Designing a minibinder against the Mesotoga S23 ribosomal protein

A tyrosine stands out on this helical face of the S23 ribosomal protein from Mesotoga, in a site that mixes hydrophobic side chains with lysines.

Target sequence: MSFGFKNLEVWKVSKSFAKDVYELTSSFTSDEKFGLVAQLRRAAISVMSNIAEGAGRKHKKEFDHFLYLARGSLNEALAQLEISFEFGYLNRDQLDLIEKKAESINRMLWKLSKSLEKSEDR

Starting binder, 73 residues: MSEEERKIKEEEEKLIDKYFEELFEAFKELDKEEKKELAEKIKKEVRSAYRSGKLGRSSLILLMDGIDYLLQR

The predicted pose of the binder on its target:
């Protein structure tokens, strides 16, 4: 059964994560951060886009593949958030809050992937 | 958070969901030129929602970038 991605809790949280990324990066002020801002924002959009695209797929293997891609994008975003902190664009409190949300997404992606594996054994 | 602020955030989230759902569903069936036309239509609607106060600035930019991202996929 195919259903809308907006009913998935993980998509809702990934949307919130992308909003947080856009809000945080809007206060970056240096031209040197321009490449970092663009890459981080693209990674955040990629997380939610892959979840939504996977949820529209008919087969559980395809859905699971898009969840795998979303996890890769999430890890990319996490690495870039850490770099942003190292360069002083984020303070510790900002980093801790957004990483906590990213870890929640990671847990939900893992659980969803495991549920697809159990039900189809594929 | 006040009741009014909660309602505004809920309406903003509904708009974001509406536009992304419309894009994902329509892009399955549209060719390149039709995708471009839909994207421009939705961008106009998103800008209007921002100007009327229904979307915050970060949500506006997220939606505009998301539309462009989907056009390139």

That tyrosine, target Tyr22, meets Ile61, Leu62 and Asp65 on the binder's third helix, while binder Tyr69 lies across target Arg42, Ile45, Ser46 and Ser49. The binder's first helix pairs acidic side chains with target Lys6, Lys15 and Lys19, and sets two phenylalanines against a patch that includes target Phe5, Trp11 and Met48.

All structures and outcomes here are computed predictions, with no experimental test behind them. Each variant makes substitutions in the parent, meaning the best binder so far.

1. Glu13→Asp, in the first helix, is far superior to the starting design by the score. Glutamate only grazes target Lys15, whereas aspartate rests against it, makes a backbone hydrogen bond with it and forms a salt bridge to target Lys19. Binder Asp17 also gains a hydrogen bond to target Trp11. The shorter side chain seems to position its charge better, and this variant becomes the parent.

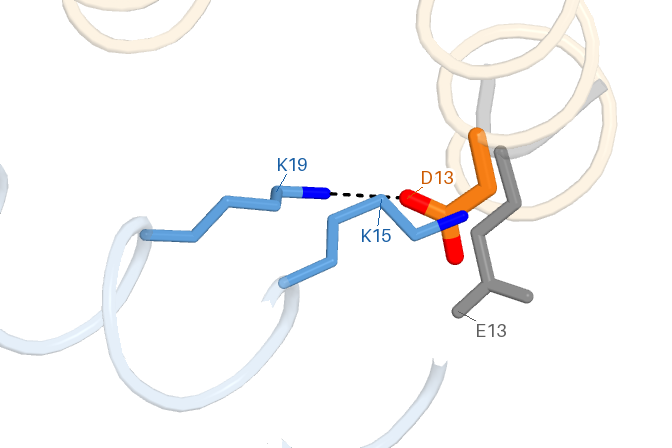
Glu13→Asp beside target Lys15 and Lys19, with the old side chain gray, the new one orange and target residues blue. Here and below, any dashes link polar atoms that lie close in one sampled model; the text counts only contacts that most of the models share.

2. Asp17→Pro, Glu21→Asp and Tyr69→Phe together are far inferior by the score, and no reliable pose emerges. Proline cannot reproduce Asp17's bonds to target Trp11 and Lys15 and may distort the first helix. Shortening Glu21 could strain its salt bridge to target Lys6, and phenylalanine lacks the hydroxyl for bonding to target Ser46. Any of these could contribute.

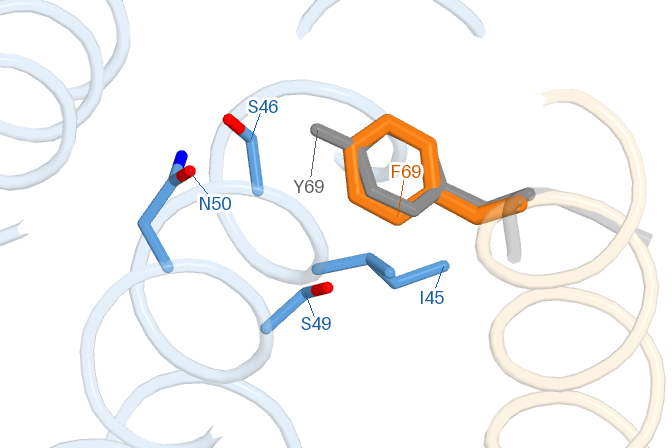
Tyr69→Phe, laid onto the parent's pose, with target Ile45, Ser46, Ser49 and Asn50.

3. Tyr69→Thr alone is inferior by the score. The tyrosine covers target Ile45, Ser46 and Ser49 and hydrogen bonds to Ser46, while threonine reaches only Ile45. A small, branched side chain apparently cannot span this stretch of target helix.

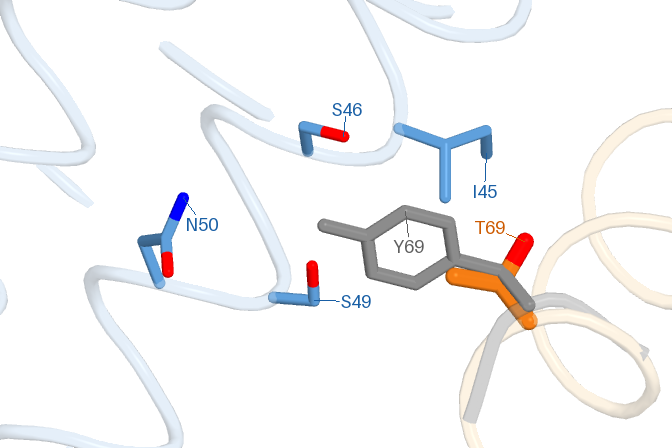
Tyr69→Thr with target Ile45, Ser46, Ser49 and Asn50.

4. Phe20→Met with Gly66→Ile is superior by the score, and both carry forward. In the third helix, glycine hardly reaches target Ile45, but isoleucine sits against both Ile45 and Met48. In the first helix, methionine keeps the contact with target Met48 and trades Trp11 for Lys15. The salt bridges also rearrange: binder Asp17 replaces Glu12 at target Lys19, and binder Glu21 picks up target Lys15. Filling a hydrophobic gap is a plausible benefit, though the two substitutions are not separated here.

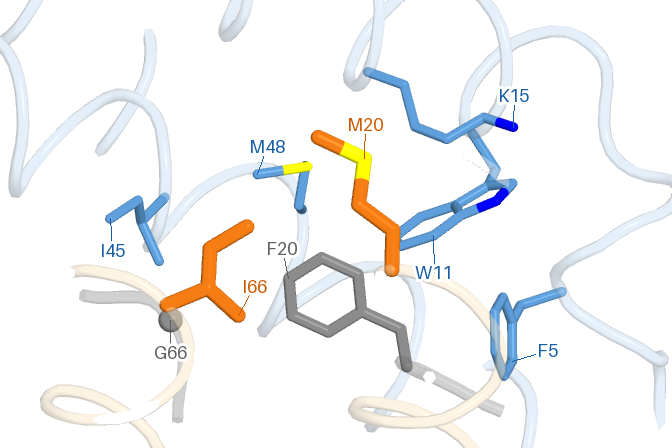
Phe20→Met and Gly66→Ile among target Phe5, Trp11, Lys15, Ile45 and Met48.

5. By the score, Leu62→Phe is inferior. Leucine rests on target Lys19 and Tyr22, and the ring adds Ala18 and Met48. However, the salt bridges from binder Asp17 to target Lys19 and from binder Glu21 to target Lys15 disappear. Extra bulk on the third helix may disturb the seating of the first.

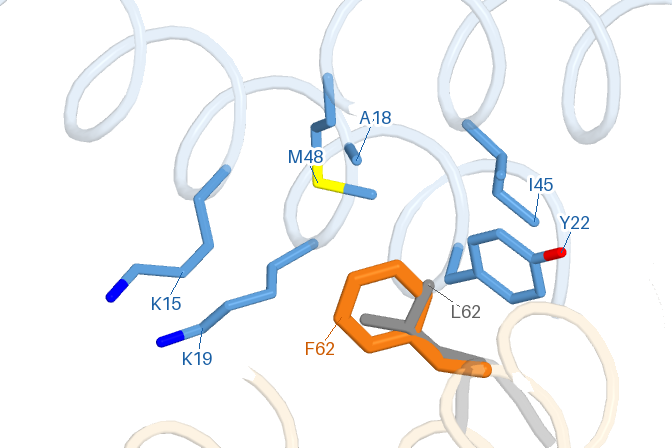
Leu62→Phe with target Ala18, Lys19, Tyr22, Met48 and their neighbors.

6. Ser58→Glu gives a far inferior variant by the score. This third-helix serine lies against target Tyr22, whereas glutamate contacts target Ser26 instead. Binder Asp17 loses its bridge to target Lys19, and binder Glu21 switches from target Lys15 to Lys6. A long, charged side chain probably fits poorly at this end of the interface.

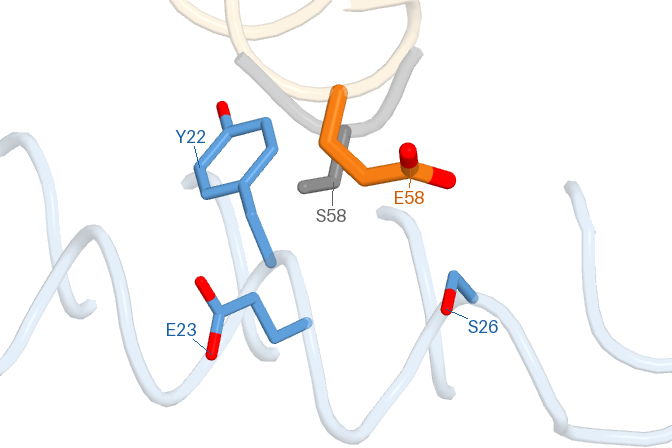
Ser58→Glu near target Tyr22, Glu23 and Ser26.

7. Asp13→Ala combined with Glu25→Leu is inferior by the score. Alanine gives up the salt bridge to target Lys19. Farther along the first helix, leucine keeps the contact with target Phe5 and adds Phe3. The added hydrophobic contact does not appear to make up for the missing charge pair.

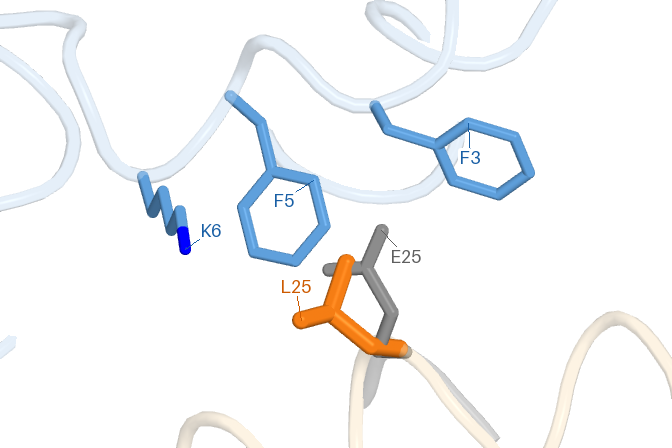
Glu25→Leu beside target Phe3, Phe5 and Lys6.

8. Asp65→Glu is far inferior by the score. Both acids lie against target Tyr22 and hydrogen bond to it, so the contacts do not explain the drop. One possibility is that the extra methylene makes the same bond harder to hold in a relaxed geometry.

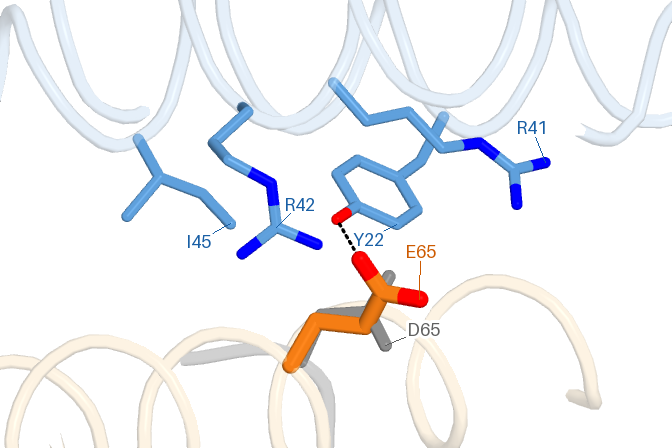
Asp65→Glu with target Tyr22, Arg41, Arg42 and Ile45.

9. With Asp65→Trp and Ile66→Met, the design is far inferior by the score. Tryptophan spreads over target Tyr22, Ala38 and Ile45 but forfeits the hydrogen bond to Tyr22. Methionine touches target Ile45 and Met48 just as isoleucine does. Losing the small polar partner for the tyrosine is the likelier problem, although neither substitution is isolated.

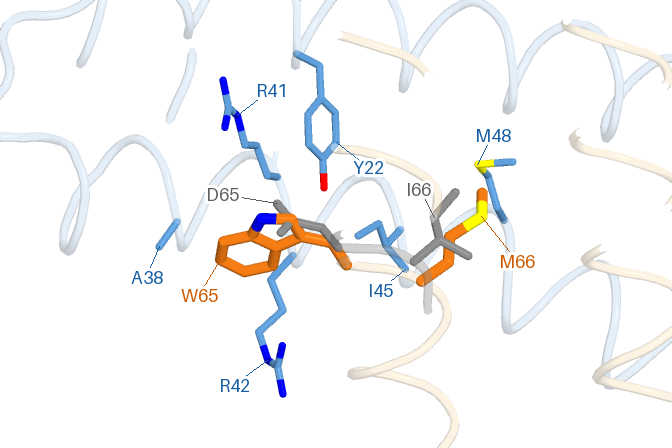
Asp65→Trp and Ile66→Met with target Tyr22, Ala38, Ile45, Met48 and nearby arginines.

10. The pair Asp17→Glu and Tyr69→Ile is far inferior by the score. Aspartate bridges target Lys15 and Lys19, while glutamate holds only Lys15. Isoleucine retains target Ile45 but loses Ser49. The binder also shifts, and its Glu21 no longer pairs with target Lys15, suggesting a poorer fit along both helices.

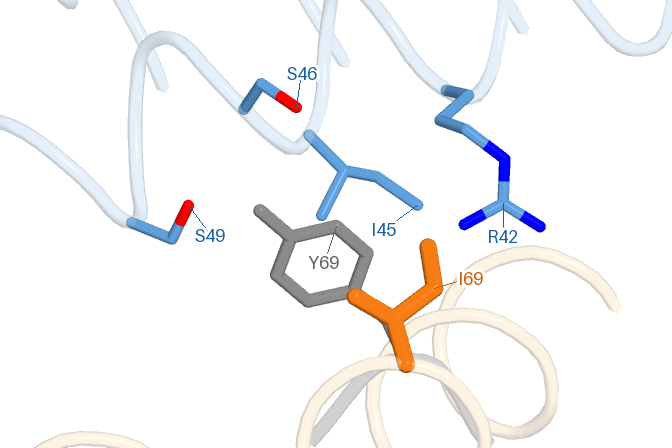
Tyr69→Ile with target Arg42, Ile45, Ser46 and Ser49.

11. Lys28→Arg plus Asp65→Glu comes out far inferior by the score. The first-helix lysine hydrogen bonds to the backbone of target Ala52, whereas arginine merely brushes that area. Glu65 keeps the contacts with target Tyr22, but it causes a large drop on its own in variant 8, so the arginine need not be responsible.

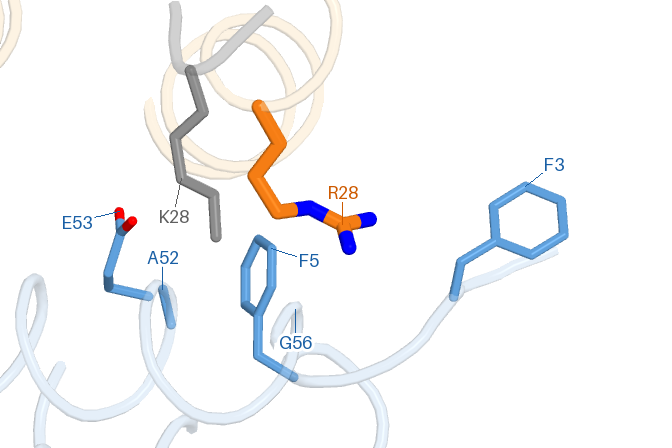
Lys28→Arg near target Phe3, Phe5, Ala52, Glu53 and Gly56.

12. By the score, Leu62→Trp is far inferior. The indole adds target Lys15, Ala18 and Met48 to leucine's contacts, but the same two salt bridges vanish as with phenylalanine. Binder Lys9 also ends up near the like charge of target Lys19. The penalty grows from phenylalanine to tryptophan, which suggests limited room here.

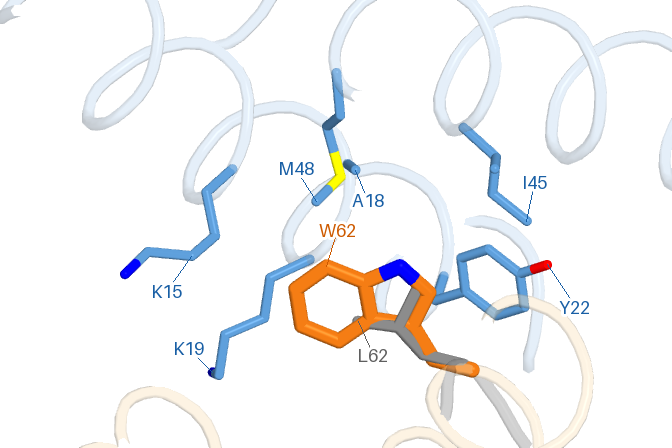
Leu62→Trp among target Lys15, Ala18, Lys19, Tyr22, Ile45 and Met48.

13. Glu21→Gln, Phe24→Thr and Glu25→Lys are together superior by the score, and all three enter the parent. Glutamine gives up the salt bridge to target Lys15, but lies against target Phe5 and Lys6 and hydrogen bonds to Lys6. Phe24's broad hydrophobic contact and Glu25's contact with target Phe5 disappear, and neither replacement touches the target consistently. Meanwhile, binder Glu12 regains its bridge to target Lys19, and binder Asp13 its backbone hydrogen bond with target Lys15. The first helix may settle better overall, but no single substitution can take the credit.

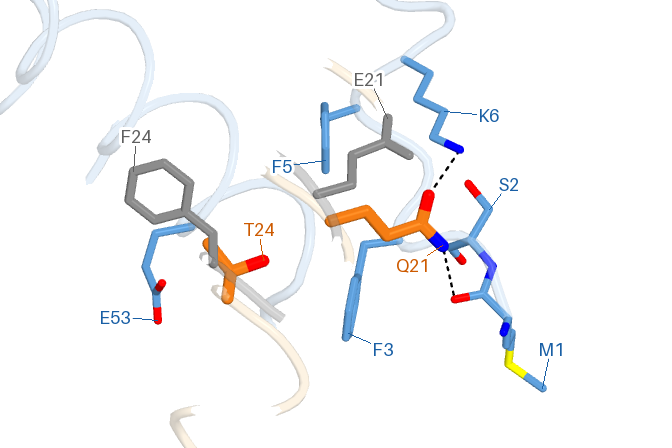
Glu21→Gln and Phe24→Thr, with the old binder laid onto the new pose, near target Phe3, Phe5, Lys6 and Glu53.

14. Asp13→Ala by itself is far inferior by the score, and the binder can no longer be placed with confidence. In the parent, aspartate engages target Lys15 and Lys19, and a methyl group cannot form its salt bridge to the latter. With variants 1 and 7, this suggests that a short acid here helps anchor the first helix.

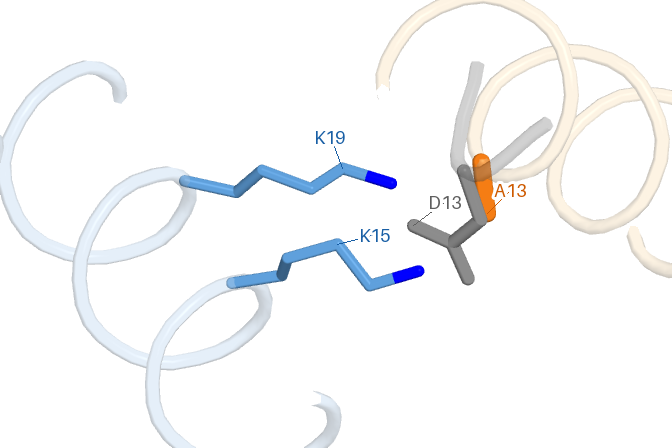
Asp13→Ala, laid onto the parent's pose, beside target Lys15 and Lys19.

15. Combining Lys25→Leu, Ile66→Gly and Leu70→Phe is inferior by the score. Position 25 still has no lasting target contact, and phenylalanine settles against target Ser49, which leucine only skims. Glycine, however, removes the packing against target Ile45 and Met48. This agrees with variant 4 in suggesting that position 66 is better filled, though neither variant tests it alone.

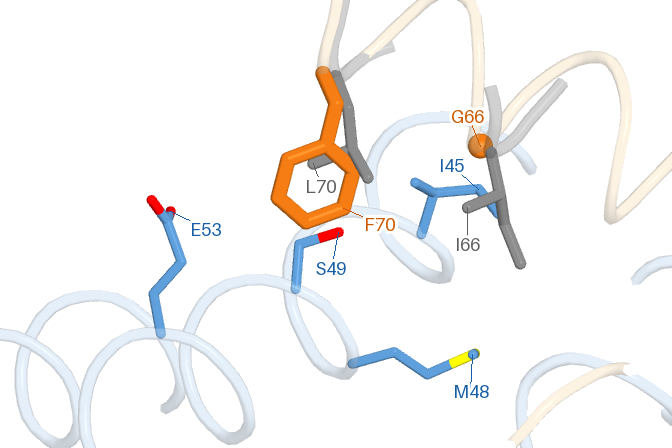
Ile66→Gly and Leu70→Phe with target Ile45, Met48, Ser49 and Glu53.

16. Gln21→Lys with Asp65→Val is far inferior by the score and yields no dependable pose. Lysine would put a positive charge where glutamine bonds to target Lys6, and valine's side chain cannot hydrogen bond to target Tyr22. Either change could account for the result.

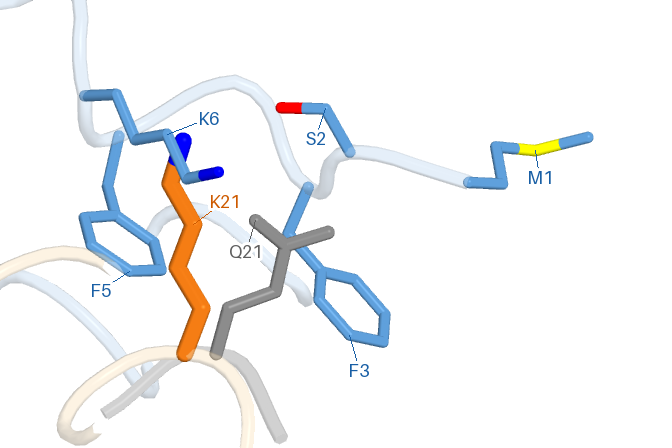
Gln21→Lys, laid onto the parent's pose, near target Phe3, Phe5 and Lys6.

17. Lys9→Asp and Tyr69→Asn make an inferior variant by the score. Lysine scarcely meets target Lys19, while aspartate forms a salt bridge with it. Asparagine keeps target Ile45 and hydrogen bonds to Ser49, but loses Arg42 and Ser46. Binder Asp13 also loses its backbone bond with target Lys15. The new polar contacts seem insufficient to offset these losses.

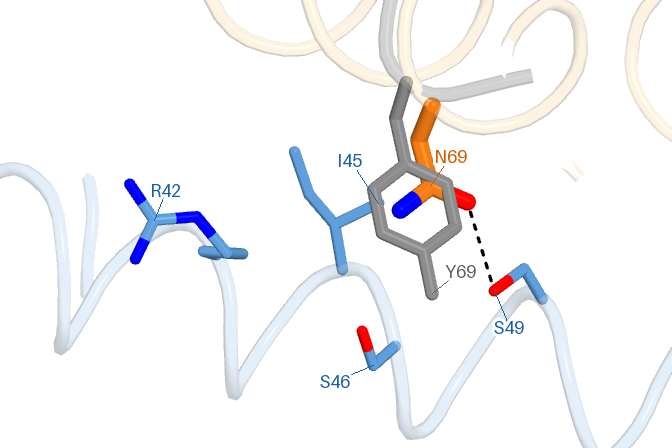
Tyr69→Asn with target Arg42, Ile45, Ser46 and Ser49.

18. By the score, Asp17→Asn with Lys25→Glu is far inferior. Asparagine preserves the hydrogen bond to target Trp11 but replaces the salt bridge to target Lys15 with a hydrogen bond. Glu25 makes only glancing contact with target Phe3. The lost charge at position 17 is the more obvious suspect, even though binder Asp13 now bridges to that lysine, but the effects are not separated.

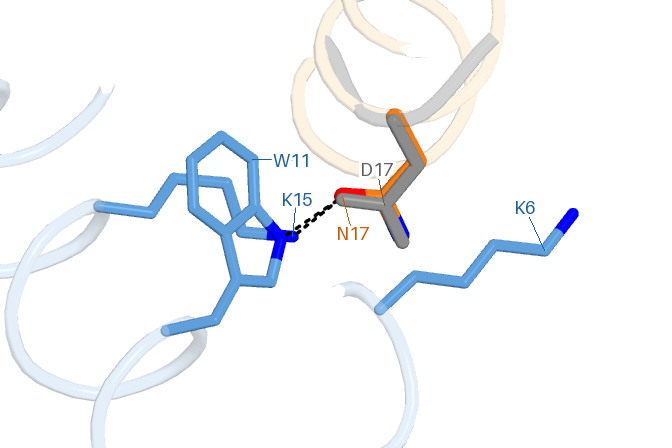
Asp17→Asn beside target Lys6, Trp11 and Lys15.

19. Lys25→Leu together with Asp65→Glu is far inferior by the score. Leucine gains a contact with target Phe3, and glutamate still bonds to target Tyr22. Elsewhere, binder Glu12 leaves target Lys19 and binder Asp13 loses its backbone bond with target Lys15. The result matches the other Glu65 variants, again without an explanation in that residue's own contacts.

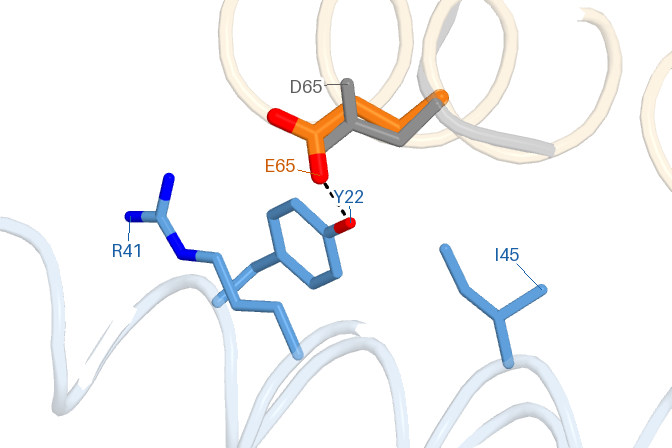
Asp65→Glu with target Tyr22, Arg41 and Ile45.

The best design is variant 13, which is far superior to the start by the score and has a confidently predicted interface. It carries Glu13→Asp, Phe20→Met, Glu21→Gln, Phe24→Thr, Glu25→Lys and Gly66→Ile.

Final binder: MSEEERKIKEEEDKLIDKYMQELTKAFKELDKEEKKELAEKIKKEVRSAYRSGKLGRSSLILLMDIIDYLLQR

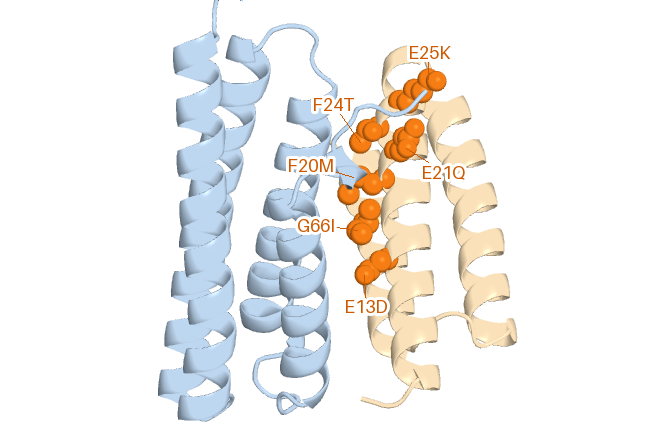
The whole final complex, with the target pale blue, the binder pale orange and side chains that differ from the start as orange spheres.

On the binder's first helix, the predictions favor short acids facing the target's lysines. Asp13, which engages target Lys15 and Lys19, has the clearest support. Asp17 bonds to target Trp11 and Lys15 and also looks worth keeping, although it is only ever replaced alongside other residues. Binder Met20 and Ile66 supply hydrophobic contact around target Met48, and Gln21 offers a neutral polar partner to target Lys6, each as part of a favorable combination.

On the third helix, they favor a small Ser58, a medium-sized aliphatic Leu62 and a short acidic Asp65 around target Tyr22, followed by Tyr69 to cover target Ile45 through Ser49. They disfavor glutamate at binder position 58 or 65, aromatic rings at 62, smaller side chains at 69 and alanine at 13. Touching more target residues is no guarantee of better predicted binding here, and the models prefer side chains that fit the available space while leaving the surrounding polar contacts in place.